The starting design was a 123-residue nanobody that sat against a largely helical surface of its target, a YlbF family regulator from Chloroflexota. All structures and binding effects described here were computed, not measured.

Target sequence: MNDQVNEDIEIASSSIVKQSARDFAAAIAETPQFKAFEQAAYAFRNDQAAQQAMQALQQKQQSLRPLMQLNALNNIQREELLELQSAFTSQPVVQEYFSAQVELTTLCQALGDELSGAIGLNYAAACVASCCG

Starting nanobody: QVQLVESGGGLVQAGGSLRLSCAASGATIEFITMTWFRQAPGKEREFVAAVASVPGFPTYLPSVKGRFTISRDNAKNTVYLQMSSLKPEDTAVYYCGGSWEPFGAVTLKQDYWGQGTQVTVSS

Backbone model:
């Protein structure tokens, strides 16, 4: 006769662990950081001018990427990229989206640190070692 | 071949200051979002500060806001992290990252990484 029944608390079923993860995700969804990110993402995705500016910048960056990586842009190409970059990044919906992304990412980093501290493991390293094994 | 090289780390007493530099070669940083990360022993690498390609748009980890300032000098192809009011919890290896994506700067998915520079803050 011993405390073997109490050790069952340490061996939670997969369905209990998955439900706890869903409850945690629901709590994250209620944070001001997540709500601000959802609102900013919605505004950004639905702003046609911002979406067109992003597409123009991405297309030009893709076509010039080899020259950018070789530091070989000529002055005309450099000015064109700077103009496209400014046209994209100057828009308020773009700035709000980036700022909200930073705030949410910072919260997620803090939560990852909390989880790693609580379980006594580096969560990312333990996941790689456990999940691939 | 793009390289990022951090420098300026060292040992400093609590309350002191350091300026970290990240010099880039093989690519210009003026079209890249530049980011500082740090990794303390036994912890995951974490975001510290980023400056997007738009010069008036720096962002910071809340615990360093007001103490750290990120800046870039495109003419020198270098990004800086001015650290002041340093605390022992700021002890870490500091890494510079570069991303072609404006919104990718705060994630660990960087296109380029430096090798890191050690910052140690003693009490």
């Amino acid at each position: 006769m011993n405390d073997q029944v109490n050790e069952d608390i340490e061996i939670a079923s997969s369905s209990i662990v998955k439900q706890s993860a869903r409850d945690f995700a629901a709590a994250i969804a209620e944070t001001p950081q997540f709500k601000a990110f959802e609102q900013a993402a919605y505004a950004f995705r639905n702003d046609q001018a911002a979406q067109q500016a992003m597409q123009a910048l991405q297309q030009k960056q893709q076509s010039l990427r080899p020259l950018m990586q070789l530091n070989a842009l000529n002055n005309i190409q450099r000015e064109e990229l700077l103009e496209l970059q400014s046209a994209f990044t100057s828009q308020p919906v773009v700035q709000e989206y980036f700022s909200a992304q930073v705030e949410l990412t910072t919260l997620c980093q803090a939560l990852g640190d909390e989880l790693s501290g609580a379980i006594g493991l580096n969560y990312a390293a333990a996941c790689v070692a456990s999940c691939c094994g | 071949q793009v390289q990022l090289v951090e420098s300026g780390g060292g040992l400093v007493q609590a309350g002191g200051s350091l300026r970290l530099s990240c010099a880039a070669s093989g690519a210009t940083i003026e079209f890249i979002t530049m980011t500082w990360f740090r990794q303390a022993p036994g912890k995951e690498r974490e975001f510290v500060a980023a400056v997007a390609s738009v010069p008036g748009f720096p962002t910071y980890l809340p615990s360093v806001k007001g103490r750290f300032t990120i800046s870039r000098d495109n003419a020198k192809n270098t990004v800086y992290l001015q650290m002041s009011s340093l605390k022992p919890e700021d002890t870490a290896v500091y890494y510079c990252g570069g991303s072609w994506e404006p919104f990718g700067a705060v994630t660990l998915k960087q296109d380029y990484w430096g090798q890191g520079t050690q910052v140690t803050v003693s009490s």

Residues are numbered sequentially along each chain, not by an antibody scheme. In the binder's CDR1, Phe31 lay against target Met68, Leu73, Arg78, Leu81 and Leu82, and Glu30 formed a salt bridge with that arginine. In CDR2, Val54 met target Thr89, and Phe57 met target Gln95 and Phe98. CDR3 placed Phe103 among the target's aromatic Phe44, Phe88, Tyr97 and Phe98. The framework also took part, with Phe47 on target Val102, and Leu61 and Pro62 on target Thr106. Each variant was made from the best design so far, the incumbent, and compared with it.

Predicted binding with Gly26Ala held. The CDR1 glycine had only grazed target Gln69 and Asn71, and alanine did the same while also brushing target Leu70. The added methyl group apparently found little to grip, and the starting design remained the incumbent.

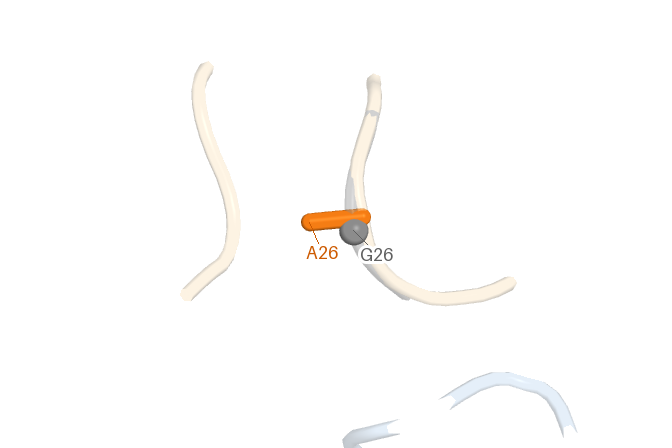
Gly26Ala is shown with no target residue near enough to draw, in the close-up colours of gray for the old side chain, orange for the new and blue for any target residues. In every panel, a dashed line is a polar contact in that particular model; some don't hold up in repeat predictions, and the text doesn't count them.

Ala105Gly amounted to a neutral edit for modelled binding. The CDR3 alanine had rested on target Phe98, whereas glycine made no lasting contact, and binder Pro62 also came away from target Thr106. Neither contact seemed to contribute much, and the edit was not kept.

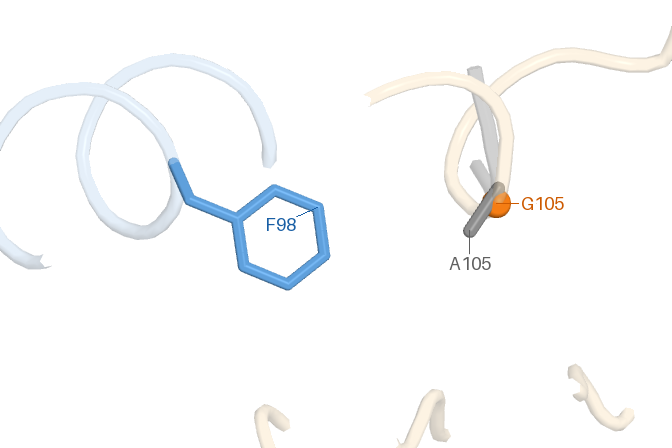
Ala105Gly is shown with target Phe98.

Next came Val54Gly together with Gln110Leu, a pair predicted to help binding. In CDR2, valine's contact with target Thr89 gave way to a glycine that only skimmed target Leu82 and Gln85. Binder position 110, in CDR3, had no stable contact before or after. Elsewhere, binder Phe31 and Arg45 gained backbone hydrogen bonds to target Gln85 and Gln109 respectively, and binder Pro55 settled on target Ser86. Binder Phe31 left target Met68, and binder Ala105 left target Phe98. A small, flexible glycine may have let the loop seat differently, but neither edit was tried alone, so neither could take the credit. Both passed into the new incumbent.

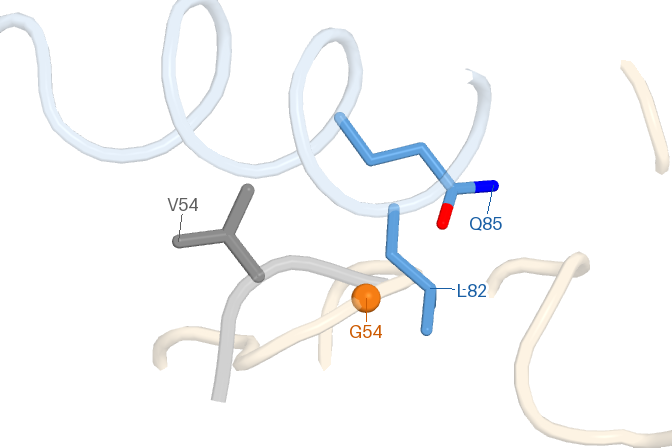
Val54Gly is shown with target Leu82 and Gln85, the old binder laid onto the new pose.

The computed effect of Phe57Met on binding, judged against that incumbent, was a reduction. The CDR2 ring had spanned target Thr89, Gln95 and Phe98, while methionine reached only Gln95. A flexible chain probably could not replace the broad, flat face of a ring, even though binder Ser53 gained a hydrogen bond to target Gln85. Phenylalanine stayed.

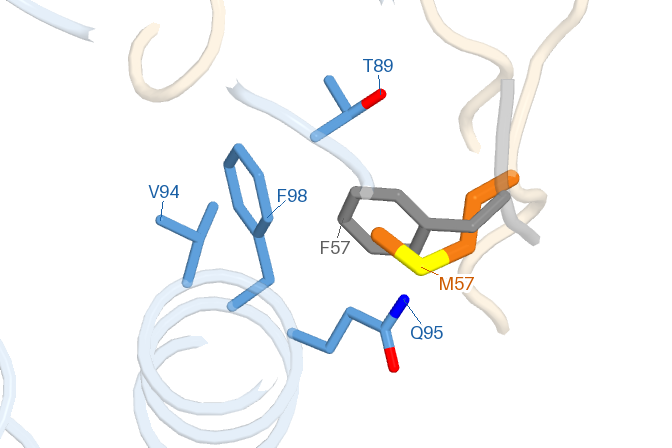
Phe57Met is shown with target Thr89, Val94, Gln95 and Phe98.

Modelled binding with Pro102Thr worsened. The CDR3 proline had lain against target Phe88, and threonine instead hydrogen-bonded to target Gln61. Binder Phe103 lost target Tyr97, binder Val106 lost target Phe98, and the backbone of binder Phe31 lost its bond to target Gln85. New contacts from binder Ser53, Trp100 and Phe103 to target glutamines did not compensate. Proline's rigid, nonpolar ring may have helped hold the loop against the aromatic patch, and it was retained.

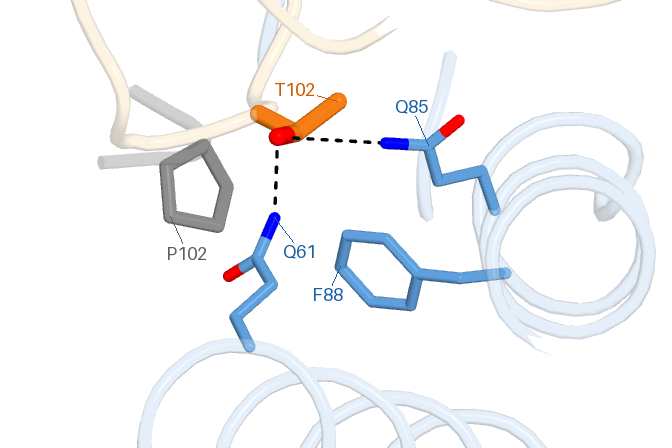
Pro102Thr is shown with target Gln61, Gln85 and Phe88.

Phe57Val was a downgrade to predicted binding. Where the ring had covered target Thr89, Gln95 and Phe98, valine scarcely reached Gln95. The bond from binder Ser53 to target Gln85 appeared again, but the variant was dropped. Hydrophobic character alone seemed insufficient at this position.

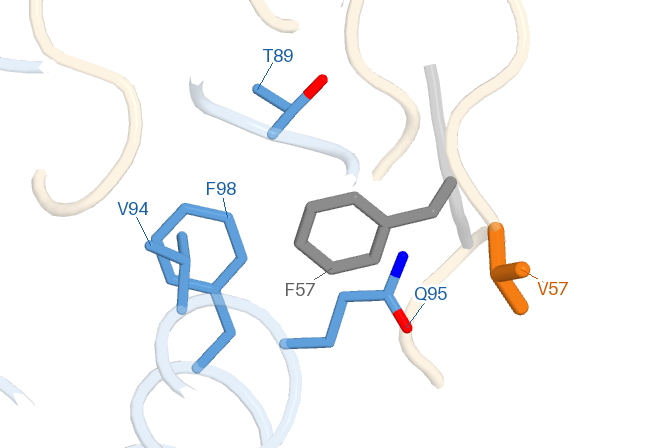
Phe57Val is shown with target Thr89, Val94, Gln95 and Phe98.

Then came Phe57Ser, which was predicted to hurt binding. The short, polar serine kept none of the ring's contacts, although binder Ser53 once more bonded to target Gln85. Taken with methionine and valine, this suggested that the position needed the size and shape of an aromatic side chain. The incumbent stood.

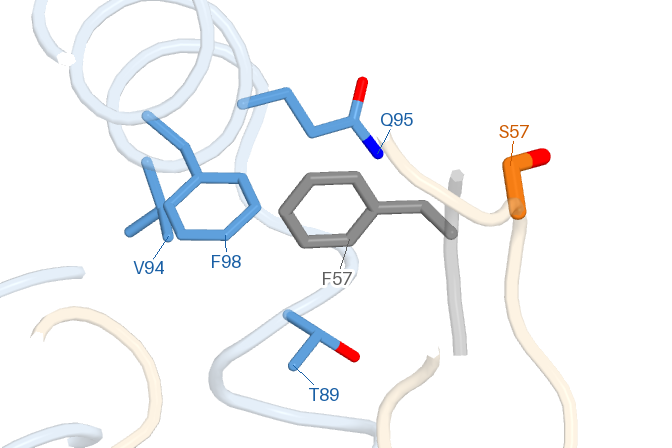
Phe57Ser is shown with target Thr89, Val94, Gln95 and Phe98.

The effect of Phe31Leu on computed binding, judged against the incumbent, was an improvement. Leucine kept the CDR1 contacts with target Arg78, Leu81 and Leu82 and the backbone hydrogen bond to target Gln85. It gave up target Leu73, and binder Glu30 lost its salt bridge to target Arg78. These losses did not explain the gain, though a smaller aliphatic side chain may have fitted more comfortably beside the helix's leucines. This variant became the incumbent.

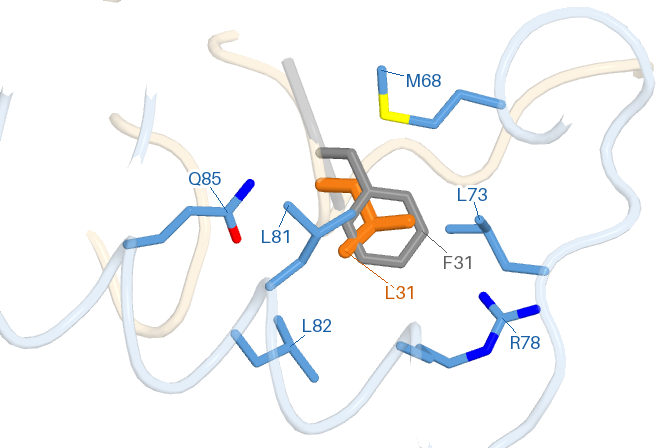
Phe31Leu is shown with target Met68, Leu73, Arg78, Leu81, Leu82 and Gln85.

Predicted binding with Leu31Lys worsened sharply. The binder could no longer be placed reliably on the target, so there were no new contacts to read. In leucine's place, lysine would have brought a positive charge next to target Arg78 and onto the nonpolar Leu81 and Leu82, a plausible cause. The edit was discarded.

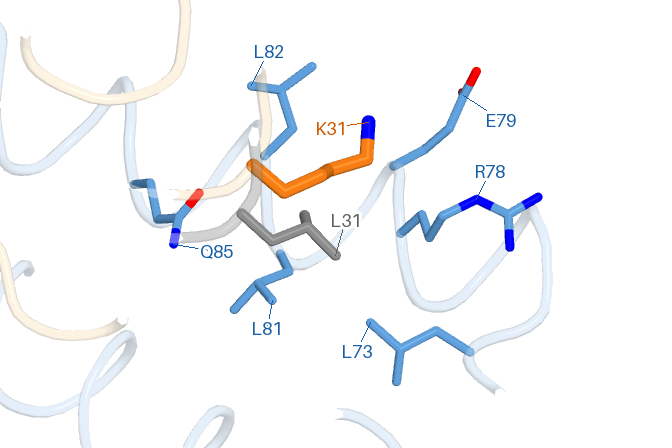
Leu31Lys is shown with target Leu73, Arg78, Glu79, Leu81, Leu82 and Gln85.

Gly54Ser with Pro102Trp counted as a downgrade to modelled binding. Binder Ser54 lightly touched target Leu82 and Ser86, where glycine had skimmed Leu82 and Gln85. Binder Trp102 met target Phe88 and Phe98, just as proline had in the incumbent. Binder Glu30 regained its salt bridge to target Arg78 and binder Ser53 bonded to target Gln85, while binder Phe57 lost target Thr89. Tryptophan's bulk or the loss of glycine's flexibility could have been responsible, but the variant did not separate them. Neither edit was kept.

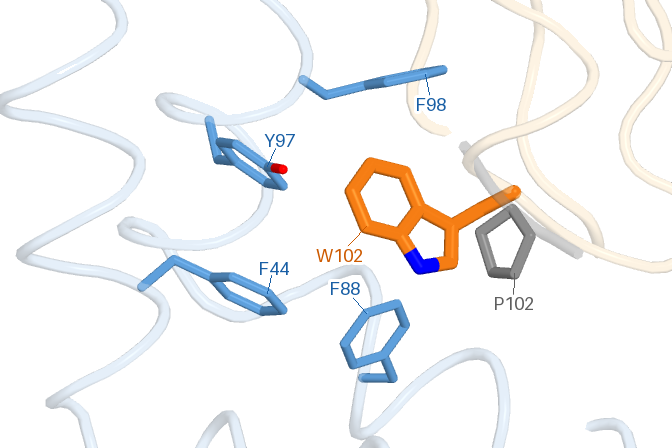
Pro102Trp is shown with target Phe44, Phe88, Tyr97 and Phe98.

The next edit, Trp100Ile, left predicted binding about the same. Isoleucine preserved this CDR3 position's backbone hydrogen bond to target Gln61 and its contact with target Met68, and added packing against target Gln61 and Arg65. The large indole ring thus appeared dispensable, as a backbone bond needs no particular side chain and isoleucine is also nonpolar. With no clear gain, the incumbent kept tryptophan.

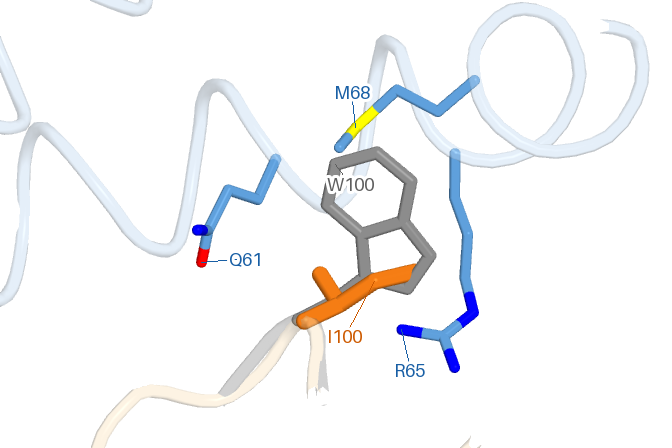
Trp100Ile is shown with target Gln61, Arg65 and Met68.

The joint effect of Leu31Gln and Val106Lys on computed binding was a large reduction. No dependable pose emerged. In the incumbent, binder Leu31 had lain on target Arg78, Leu81 and Leu82, and binder Val106 on target Phe98, Gln101 and Val102. Both edits put polar groups where nonpolar ones had packed, and burying such groups without partners is costly, but the share of each remained unknown. Both were set aside.

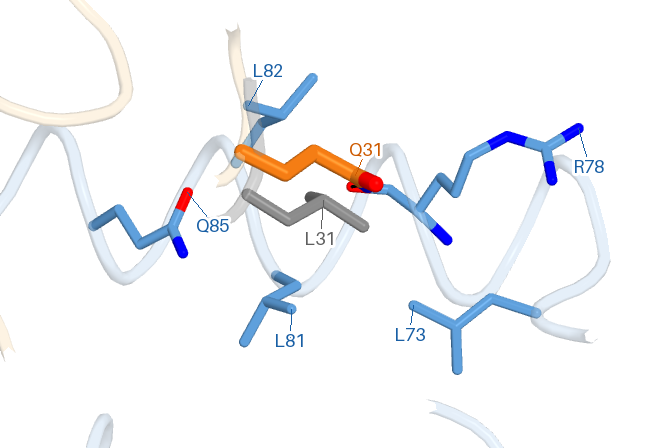
Leu31Gln is shown with target Leu73, Arg78, Leu81, Leu82 and Gln85.

Modelled binding with Leu31Gly and Phe103Val worsened greatly. Again the binder had no trustworthy placement. Glycine removed the side chain that had met target Leu81 and Leu82, and valine replaced the ring that had nestled among target Phe44, Phe88, Tyr97 and Phe98. Shrinking both probably stripped away too much nonpolar contact, though neither edit could be blamed alone. The incumbent was unchanged.

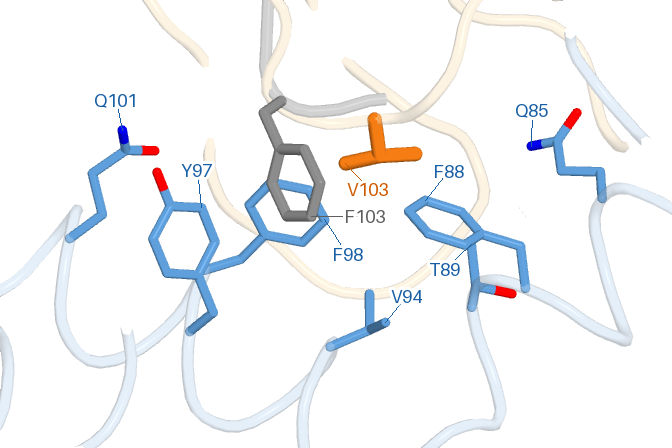
Phe103Val is shown with target Gln85, Phe88, Thr89, Val94, Tyr97, Phe98 and Gln101.

Thr33Asn was an upgrade to predicted binding. Neither residue at this CDR1 position made a persistent contact with the target, and the only contact gained was the hydrogen bond from binder Ser53 to target Gln85. That bond had also appeared in variants that fared worse, so it was not a full explanation. Asparagine may have acted indirectly, by shaping the neighbouring loops. The edit joined the incumbent.

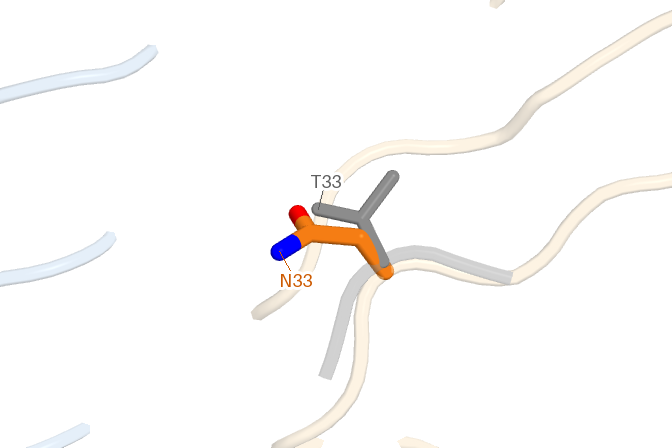
Thr33Asn is shown with no target residue near enough to draw.

Then came Pro55Ser, which was predicted to help binding. The CDR2 proline had simply rested on target Ser86. Serine kept that contact and added a backbone hydrogen bond to it, along with a hydrogen bond to target Thr89. Unlike proline, serine has both a backbone NH and a hydroxyl, which probably suited these small polar residues. Binder Pro102 gained contact with target Phe98 as binder Val106 lost it, and binder Phe57 left target Thr89. The edit was carried forward.

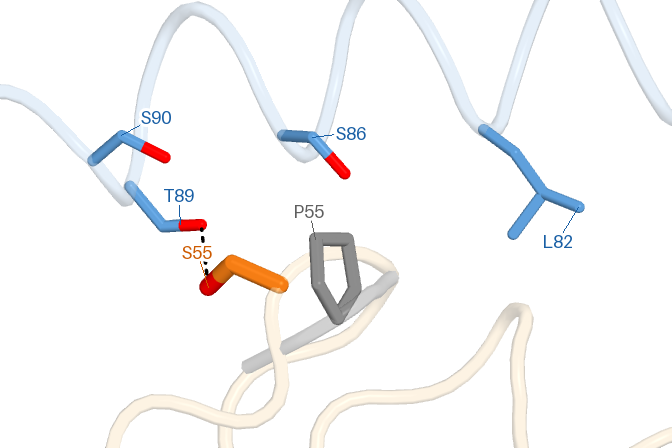
Pro55Ser is shown with target Leu82, Ser86, Thr89 and Ser90.

The best design overall combined Phe31Leu, Thr33Asn, Val54Gly, Pro55Ser and Gln110Leu. Its predicted binding was far better than the starting design's, and its interface was modelled with confidence.

Final nanobody: QVQLVESGGGLVQAGGSLRLSCAASGATIELINMTWFRQAPGKEREFVAAVASGSGFPTYLPSVKGRFTISRDNAKNTVYLQMSSLKPEDTAVYYCGGSWEPFGAVTLKLDYWGQGTQVTVSS

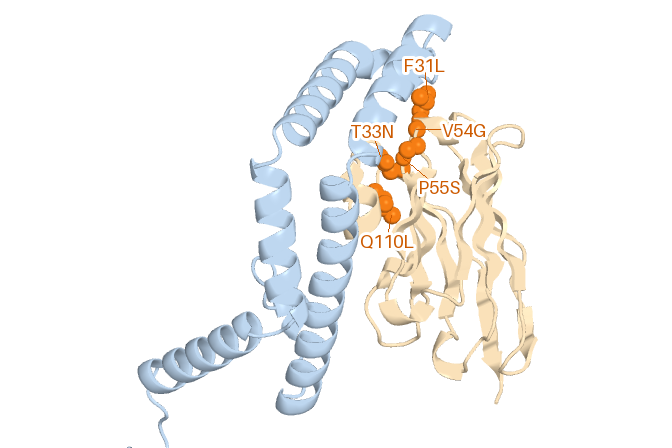
The final complex is shown with the target in pale blue, the binder in pale orange and the side chains that differ from the start as orange spheres.

The predictions favored a binder that covered the target's nonpolar patches and hydrogen-bonded to the polar residues between them. At binder position 31, facing target Arg78, Leu81 and Leu82, leucine did better than phenylalanine. The target's aromatic cluster of Phe44, Phe88, Tyr97 and Phe98 was best served by binder Pro102 and Phe103, although the latter was never edited alone. Binder Phe57 outdid every replacement tried, even though it ended up packing only against target Gln95. Binder Phe47 and Val106 supplied nonpolar cover for target Val102.

Along target Gln85, Ser86 and Thr89, the favored design offered small hydrogen-bonding side chains, binder Ser53 and Ser55, on either side of Gly54. Asparagine was preferred to threonine at binder position 33 without any steady contact of its own, while binder positions 26, 100 and 105 tolerated the edits tried. The predictions argued against lysine at binder position 31, smaller nonaromatic residues at 57, threonine at 102, and paired edits that shrank the nonpolar anchors or made them polar. An extra hydrogen bond or salt bridge was not in itself a sign of better predicted binding.